Target, an alpha/beta hydrolase family protein from Actinomycetes: MYVFDFGAPVGFRLAERHPEWIAGLAVQNGNAYTDGLSDAARDFIALRPGQDGAEETVRGLLTLDGTRGQYETGVADVEAIAPDGWTLDQHFLDLPGRKEAQVALAFDYHSNVERYPAWQAWLRAHTPPTLIVWGRGDPFFPEPGARAYLRDLPDAELHVLDTGHFALEDRLPEIAPLLAAFLDRLRP

Starting design, an 87-residue minibinder: GSRRRILIVMSADEDFAAEALRRFAASDDDPDVVVSAADGEVTAERVPDAPRGGDTRYVLMLLISFVSLYAPSLSVLEYALYVARNS

Folding the sequences together gives this model.
Amino acid sequence: MYVFDFGAPVGFRLAERHPEWIAGLAVQNGNAYTDGLSDAARDFIALRPGQDGAEETVRGLLTLDGTRGQYETGVADVEAIAPDGWTLDQHFLDLPGRKEAQVALAFDYHSNVERYPAWQAWLRAHTPPTLIVWGRGDPFFPEPGARAYLRDLPDAELHVLDTGHFALEDRLPEIAPLLAAFLDRLRP
Amino acid sequence: GSRRRILIVMSADEDFAAEALRRFAASDDDPDVVVSAADGEVTAERVPDAPRGGDTRYVLMLLISFVSLYAPSLSVLEYALYVARNS
């Protein structure tokens, strides 16, 4: 199972329900530890529905500049980011009702932080083979979040890359061989 | 090596992800890469020339961000097919 960003909460909730489905875990900028919450992340996660300016703040990240900024922030070579990713995302975000869904998702993220201890306990109990690949320039989920996994999974394979949150967009030549080799080790 | 089958799920709904995975695991004739998003299943396949025989593994990719719930970038699709072919 490969988890990225919001895919980490979904993946860990699936793993709790169906531990028999998990032969190995690959994590890419998917947080499960408070160590991986920047001050910006903490401030964003604290926003609530009906708080003055909260929805406007969240919607500000769902503009073309906000979407592009999330792709490009902390990236060593921004010209390696193909514009198709954030262009395609913005196309769907601009469809009727899509931004409302994302606002609801943002306002619910605190419920995932509340479950971090349960996911950490699951990792200790099941000790899955684990690959961690992390863009260190991530402004939301900083590098301490990646390293925090080693407290519960001391044998996890950790790779910290000089890129941002969307590490697959510019570091795919590095990540794909690591994932392929990791997956081969899950098969004796 | 063994061929892998990639399921990309782009939904924050864990029940949707579980159902997509059950359907994917039950199919014998699925493409190398399948994308399943909240508004429907989208198949993305770059068919290799070689026969799709032998040992098959599946990889669930949960590629969900604050701005991306619908379709992977071309970069992600291209390398999902790399992982499927080089396993």

The site centers on the target's first strand, Met1 to Phe4, which pairs with binder strand 4. Surrounding helices offer hydrophobic surface, with charged residues such as Arg17, Arg98 and Asp184 among them. All structures and outcomes here are computed predictions, not measurements.

Each candidate is compared with the template, the best design so far. Mutated residues belong to the binder, and their contact partners to the target.

## Candidate 1

Asp15Glu lengthens a helix 1 residue salt-bridged to Arg17, and Asp39Pro replaces the loop residue paired with Arg98. Predicted affinity falls sharply, with no reliable pose. Proline cannot form a salt bridge and may strain the loop, though either mutation could be responsible.

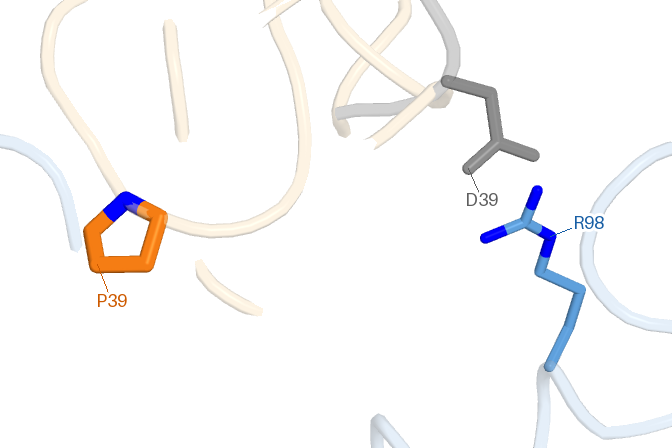
Asp39Pro overlaid on the template's pose near target Arg98, with the old side chain gray, the new one orange and target residues blue. Each close-up shows one of several predicted models, with close polar atoms joined by dashes; the discussion ignores those that don't recur across predictions.

## Candidate 2

Arg57Ala removes a hydrogen bond donor to the Leu183 backbone. Ser65Ile alters a loop residue against Phe4, Asp5 and Phe166, and Tyr70Arg replaces a ring lying on Phe92 and Arg98. Predicted binding is greatly reduced, and the placement is uncertain. Repulsion from Arg98 and crowding at position 65 are plausible causes.

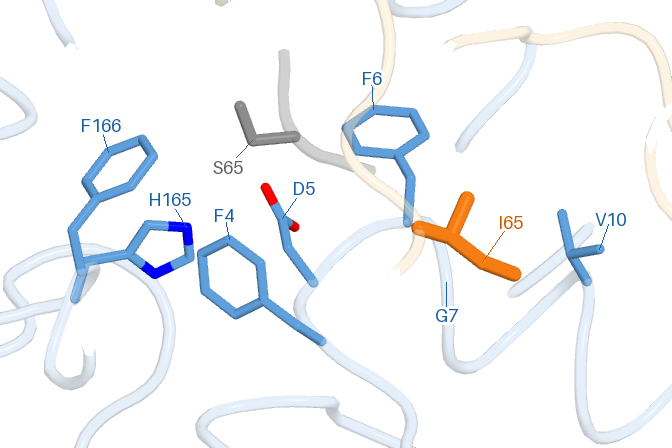
Ser65Ile overlaid on the template's pose, near target Phe4, Asp5 and Phe166.

## Candidate 3

Ala12Ile enlarges a loop residue touching Leu105, while Asp55Leu changes one without a steady partner. The pair is predicted to impair binding severely, leaving no dependable complex. Position 12 may lack room for a branched side chain.

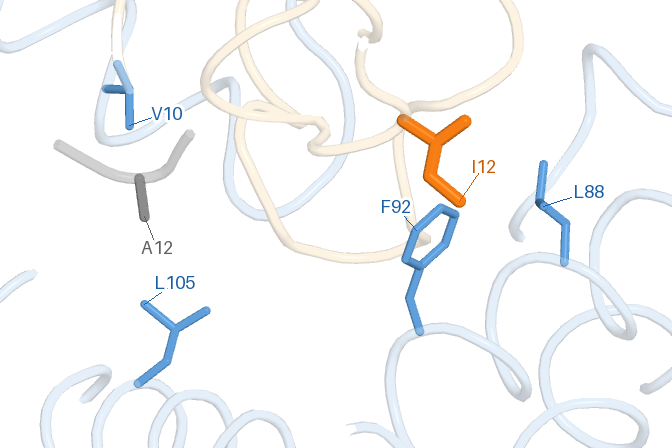
Ala12Ile overlaid on the template's pose, near target Val10 and Leu105.

## Candidate 4

In helix 1, Ala17Leu enlarges a residue grazing Val10 and Leu14, and Leu21Asp replaces one resting on Trp21. Predicted affinity drops steeply, and no clear binding mode emerges. A carboxylate is probably a poor partner for the tryptophan ring.

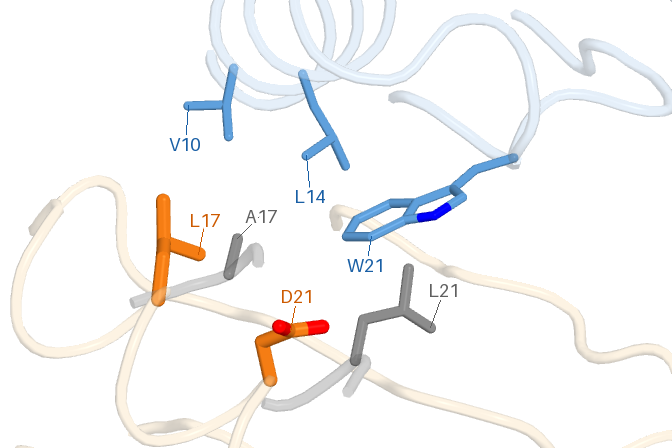
Ala17Leu and Leu21Asp with target Val10, Leu14 and Trp21.

## Candidate 5

Ile64Ala trims a loop residue that packs against Phe6, Gly7 and Val10 and forms backbone hydrogen bonds with the first two. Tyr79Leu changes a helix 2 residue lying on Leu172 and Ala176. Predicted affinity rises greatly, and this becomes the template.

Ala64 gives up the packing but keeps the hydrogen bonds. Leu79 retains both partners and adds Tyr2, Leu168 and Leu179. Leucine likely fits this hydrophobic patch better than a flat, polar-tipped ring, although the two mutations' effects cannot be separated.

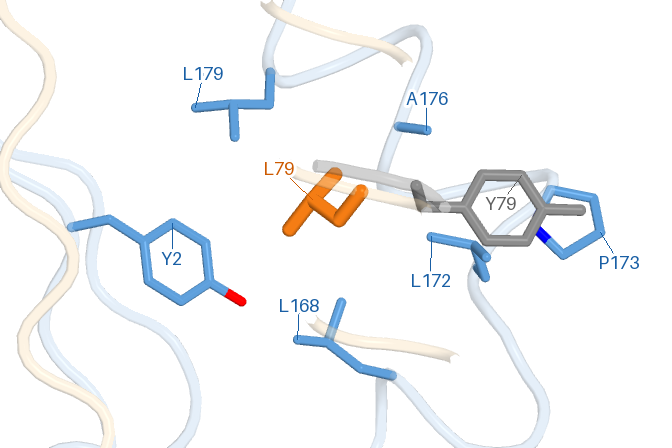
Tyr79Leu among target Tyr2, Leu168, Leu172, Ala176 and Leu179.

## Candidate 6

Leu62Tyr changes a strand 4 residue that pairs with Tyr2 and Phe4 and packs against Met1, Val3, Gly7 and Val10. Ala64Leu adds bulk beside Phe6 and Gly7, and Leu79Asp puts a charge in the patch around Leu172. Predicted binding is far weaker, without a credible pose. Both crowding near the paired strands and a buried charge could contribute.

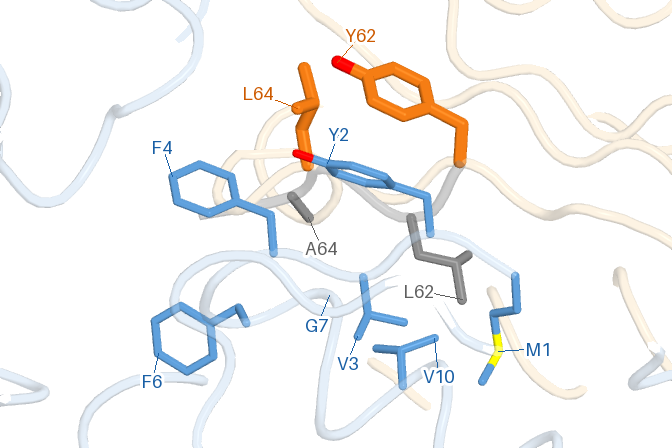
Leu62Tyr and Ala64Leu near target Met1 to Phe4, Phe6, Gly7 and Val10.

## Candidate 7

Glu14Asp shortens a helix 1 residue touching Arg13 and Leu14. Ser65Met lengthens the one against Phe4, Asp5 and Phe166. Predicted affinity plunges, and the binder finds no settled position. Methionine may overfill the space, and aspartate is less suited to helices than glutamate.

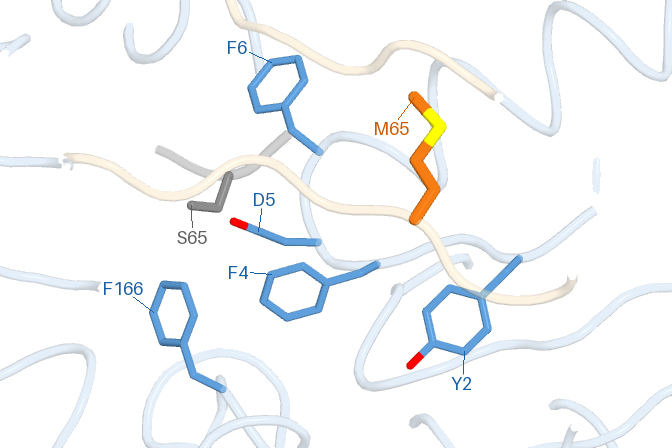
Ser65Met overlaid on the template's pose, near target Phe4, Asp5 and Phe166.

## Candidate 8

Ser2Arg and Glu41Arg change residues with no steady contact, while Arg57Glu reverses the charge of one now touching Pro188. Together they are predicted to improve binding, and all three carry forward.

Glu57 forms a salt bridge with Arg187, Arg41 lies against Phe92, and Arg2 brushes Arg187 and Pro188. The new charge pair and added packing probably help.

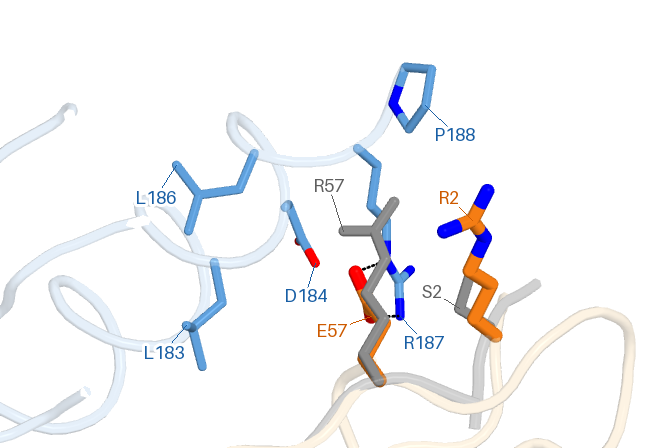
Arg57Glu and Ser2Arg near target Asp184, Arg187 and Pro188.

## Candidate 9

Arg2Phe replaces a light contact with Arg187 and Pro188. Ser65Ile again alters the residue against Phe4, Asp5 and Phe166, and Ser68Phe removes a hydroxyl bonded to Asp89. Predicted binding is reduced.

Phe2 meets Arg187 and Phe68 meets Leu93, but the Asp89 bond disappears and Ile65 loses Asp5. Added hydrophobic bulk apparently does not make up for the small polar serines.

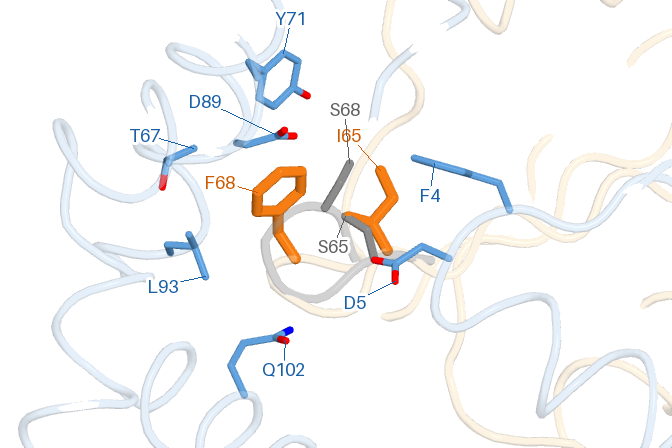
Ser65Ile and Ser68Phe near target Phe4, Asp5, Asp89 and Leu93.

## Candidate 10

Leu60Ile and Ala64Val alter residues that bind through their backbones, the first to Tyr2 and the second to Phe6 and Gly7. Predicted binding is essentially unchanged, so the template stays.

The hydrogen bonds persist. Ile60 gains Met1 and Val64 gains Phe6, while binder Met61 loses Tyr2. Backbone pairing seems to matter more here than modest side-chain differences.

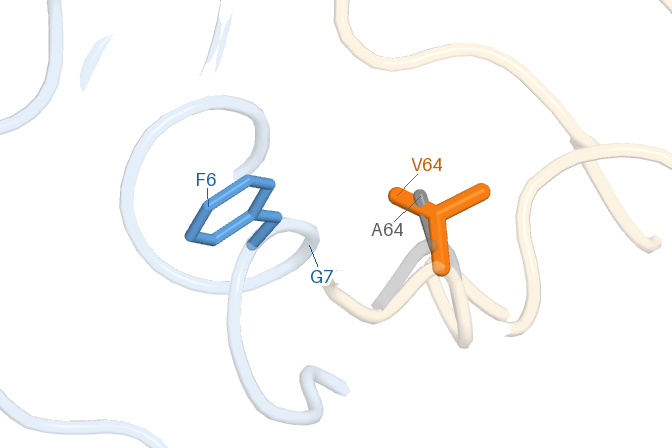
Ala64Val beside target Phe6 and Gly7.

## Candidate 11

Leu21Arg replaces a contact with Trp21, Asp39Val removes the partner of Arg98, and Asn86Lys changes a residue skimming Ala180 and Asp184. Predicted affinity falls a long way.

Arg21 and Lys86 find no steady partners, and Val39 only grazes Ala101. Binder Asp15 also loses Arg17, and binder Ala18 leaves Trp21. A loosened helix 1 and two lost salt bridges likely explain the decline.

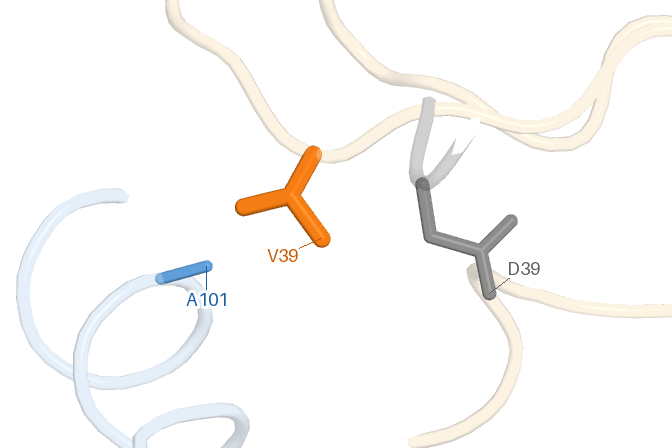
Asp39Val near target Ala101, with the old binder overlaid on the new pose.

## Candidate 12

Leu21Phe puts a ring at the Trp21 contact. In helix 2, Leu74Arg changes a residue that packs on Asp84 and bonds to it through the backbone. Ser75Ala alters one touching Leu168 and hydrogen-bonded to Glu169. Predicted binding is improved, making this the template.

Phe21 stays on Trp21, Arg74 keeps only the backbone bond, and Ala75 touches both neighbors without the hydrogen bond. These contacts do not explain the gain. Alanine may stabilize the helix, and arginine may suit the acidic surroundings.

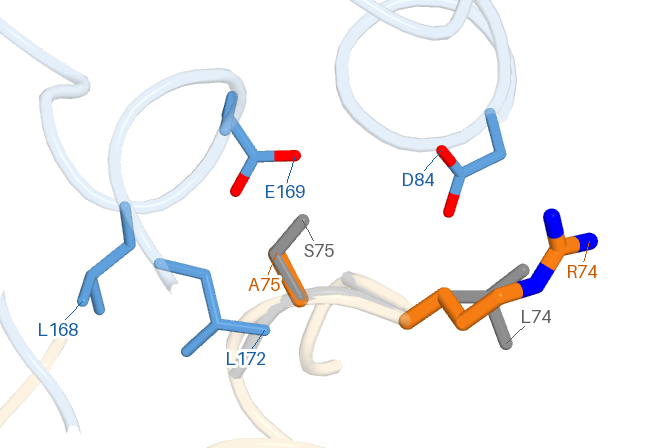
Ser75Ala and Leu74Arg near target Asp84, Leu168 and Glu169.

## Candidate 13

Ala12Val enlarges a residue against Phe6 and Leu105. Arg41Ala trims the contact with Phe92, and Tyr82Arg replaces a helix 2 ring covering Ala176, Pro177 and Ala180. The combination is predicted to impair binding.

Val12 keeps its partners, but Ala41 has none and Arg82 shifts to Leu172. Lost packing at these two positions is a likely cause.

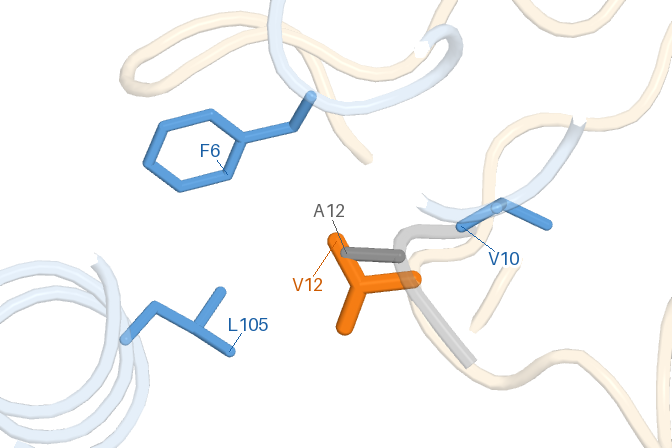
Ala12Val with target Phe6, Val10 and Leu105.

## Candidate 14

Glu14Lys reverses a charge lying against Val10, Arg13 and Leu14, and Pro72Leu changes a loop residue just reaching Leu88. Predicted affinity collapses, with no trustworthy pose. Target Arg13 and Arg17 may repel the lysine, and losing proline may slacken the loop.

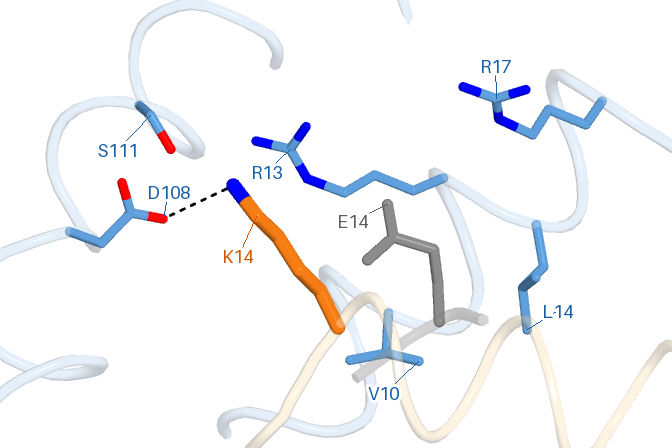
Glu14Lys near target Arg13, Leu14 and Arg17.

## Candidate 15

Phe21Leu restores leucine against Trp21, while Phe16Ala and Leu81Glu change residues without steady target contacts. Predicted binding holds about level, and the template is kept.

Leu21 still meets Trp21. Binder Ala18 and Arg22 leave that ring, while binder Glu14 regains a salt bridge with Arg17. Either hydrophobic residue appears to serve at position 21.

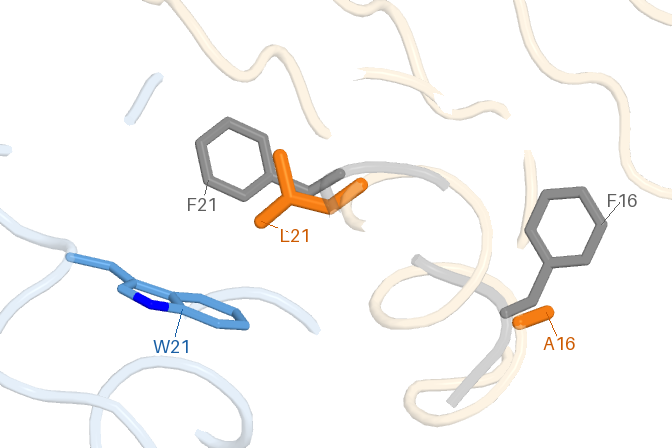
Phe21Leu and Phe16Ala, with target Trp21.

## Candidate 16

Ala18Gly removes a methyl group from the Trp21 contact, Asp39Ser neutralizes the partner of Arg98, and Tyr70Leu replaces the ring on Phe92 and Arg98. Predicted affinity falls.

Leu70 keeps both contacts, but Ser39 has none and Gly18 only skims Leu14 and Trp21. The missing salt bridge and a more flexible helix are plausible reasons.

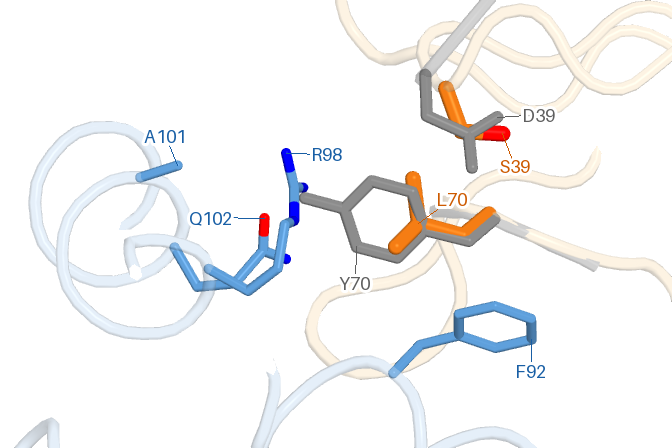
Tyr70Leu and Asp39Ser near target Phe92 and Arg98.

## What the target favors

Candidate 12 is the best overall, with a confidently modelled interface and far stronger predicted binding than the start. It carries Ser2Arg, Leu21Phe, Glu41Arg, Arg57Glu, Ile64Ala, Leu74Arg, Ser75Ala and Tyr79Leu.

Final sequence: GRRRRILIVMSADEDFAAEAFRRFAASDDDPDVVVSAADGRVTAERVPDAPRGGDTEYVLMLLASFVSLYAPSRAVLELALYVARNS

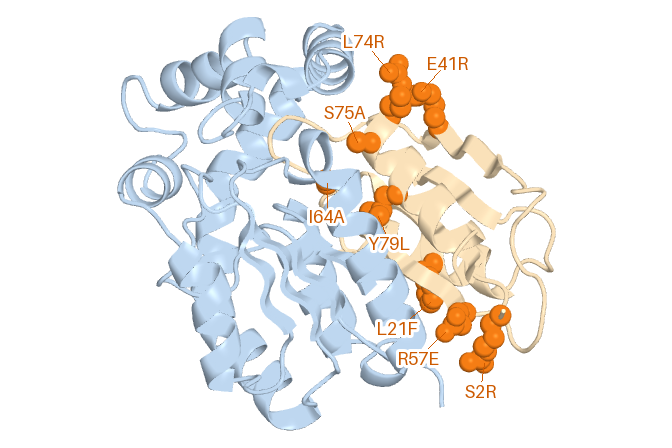
The final complex, with the target pale blue, the binder pale orange and side chains that differ from the start as orange spheres.

Mutations always come in groups here, so preferences at single positions are inferences. The predictions favor backbone pairing through binder positions 60, 62 and 64, with leucine at 62 and alanine or valine at 64. Binder Phe66, never varied, anchors the loop among target Phe6, Phe44, Val58, Leu61 and Leu62, flanked by small polar serines at binder 65 and 68.

Elsewhere on the binder, the predictions favor leucine at 79 and tyrosine at 82 against the target's hydrophobic helices, and leucine or phenylalanine at 21 against Trp21. Acidic residues at 14, 15, 39 and 57 complement the target's arginines, and Arg41 and Tyr70 cover target Phe92.

The changes to avoid are those that accompany weaker predicted binding: charge at binder 21, 79 or 82, extra bulk at 12, 62, 65 or 68, lysine at 14, and loss of the acid at 39.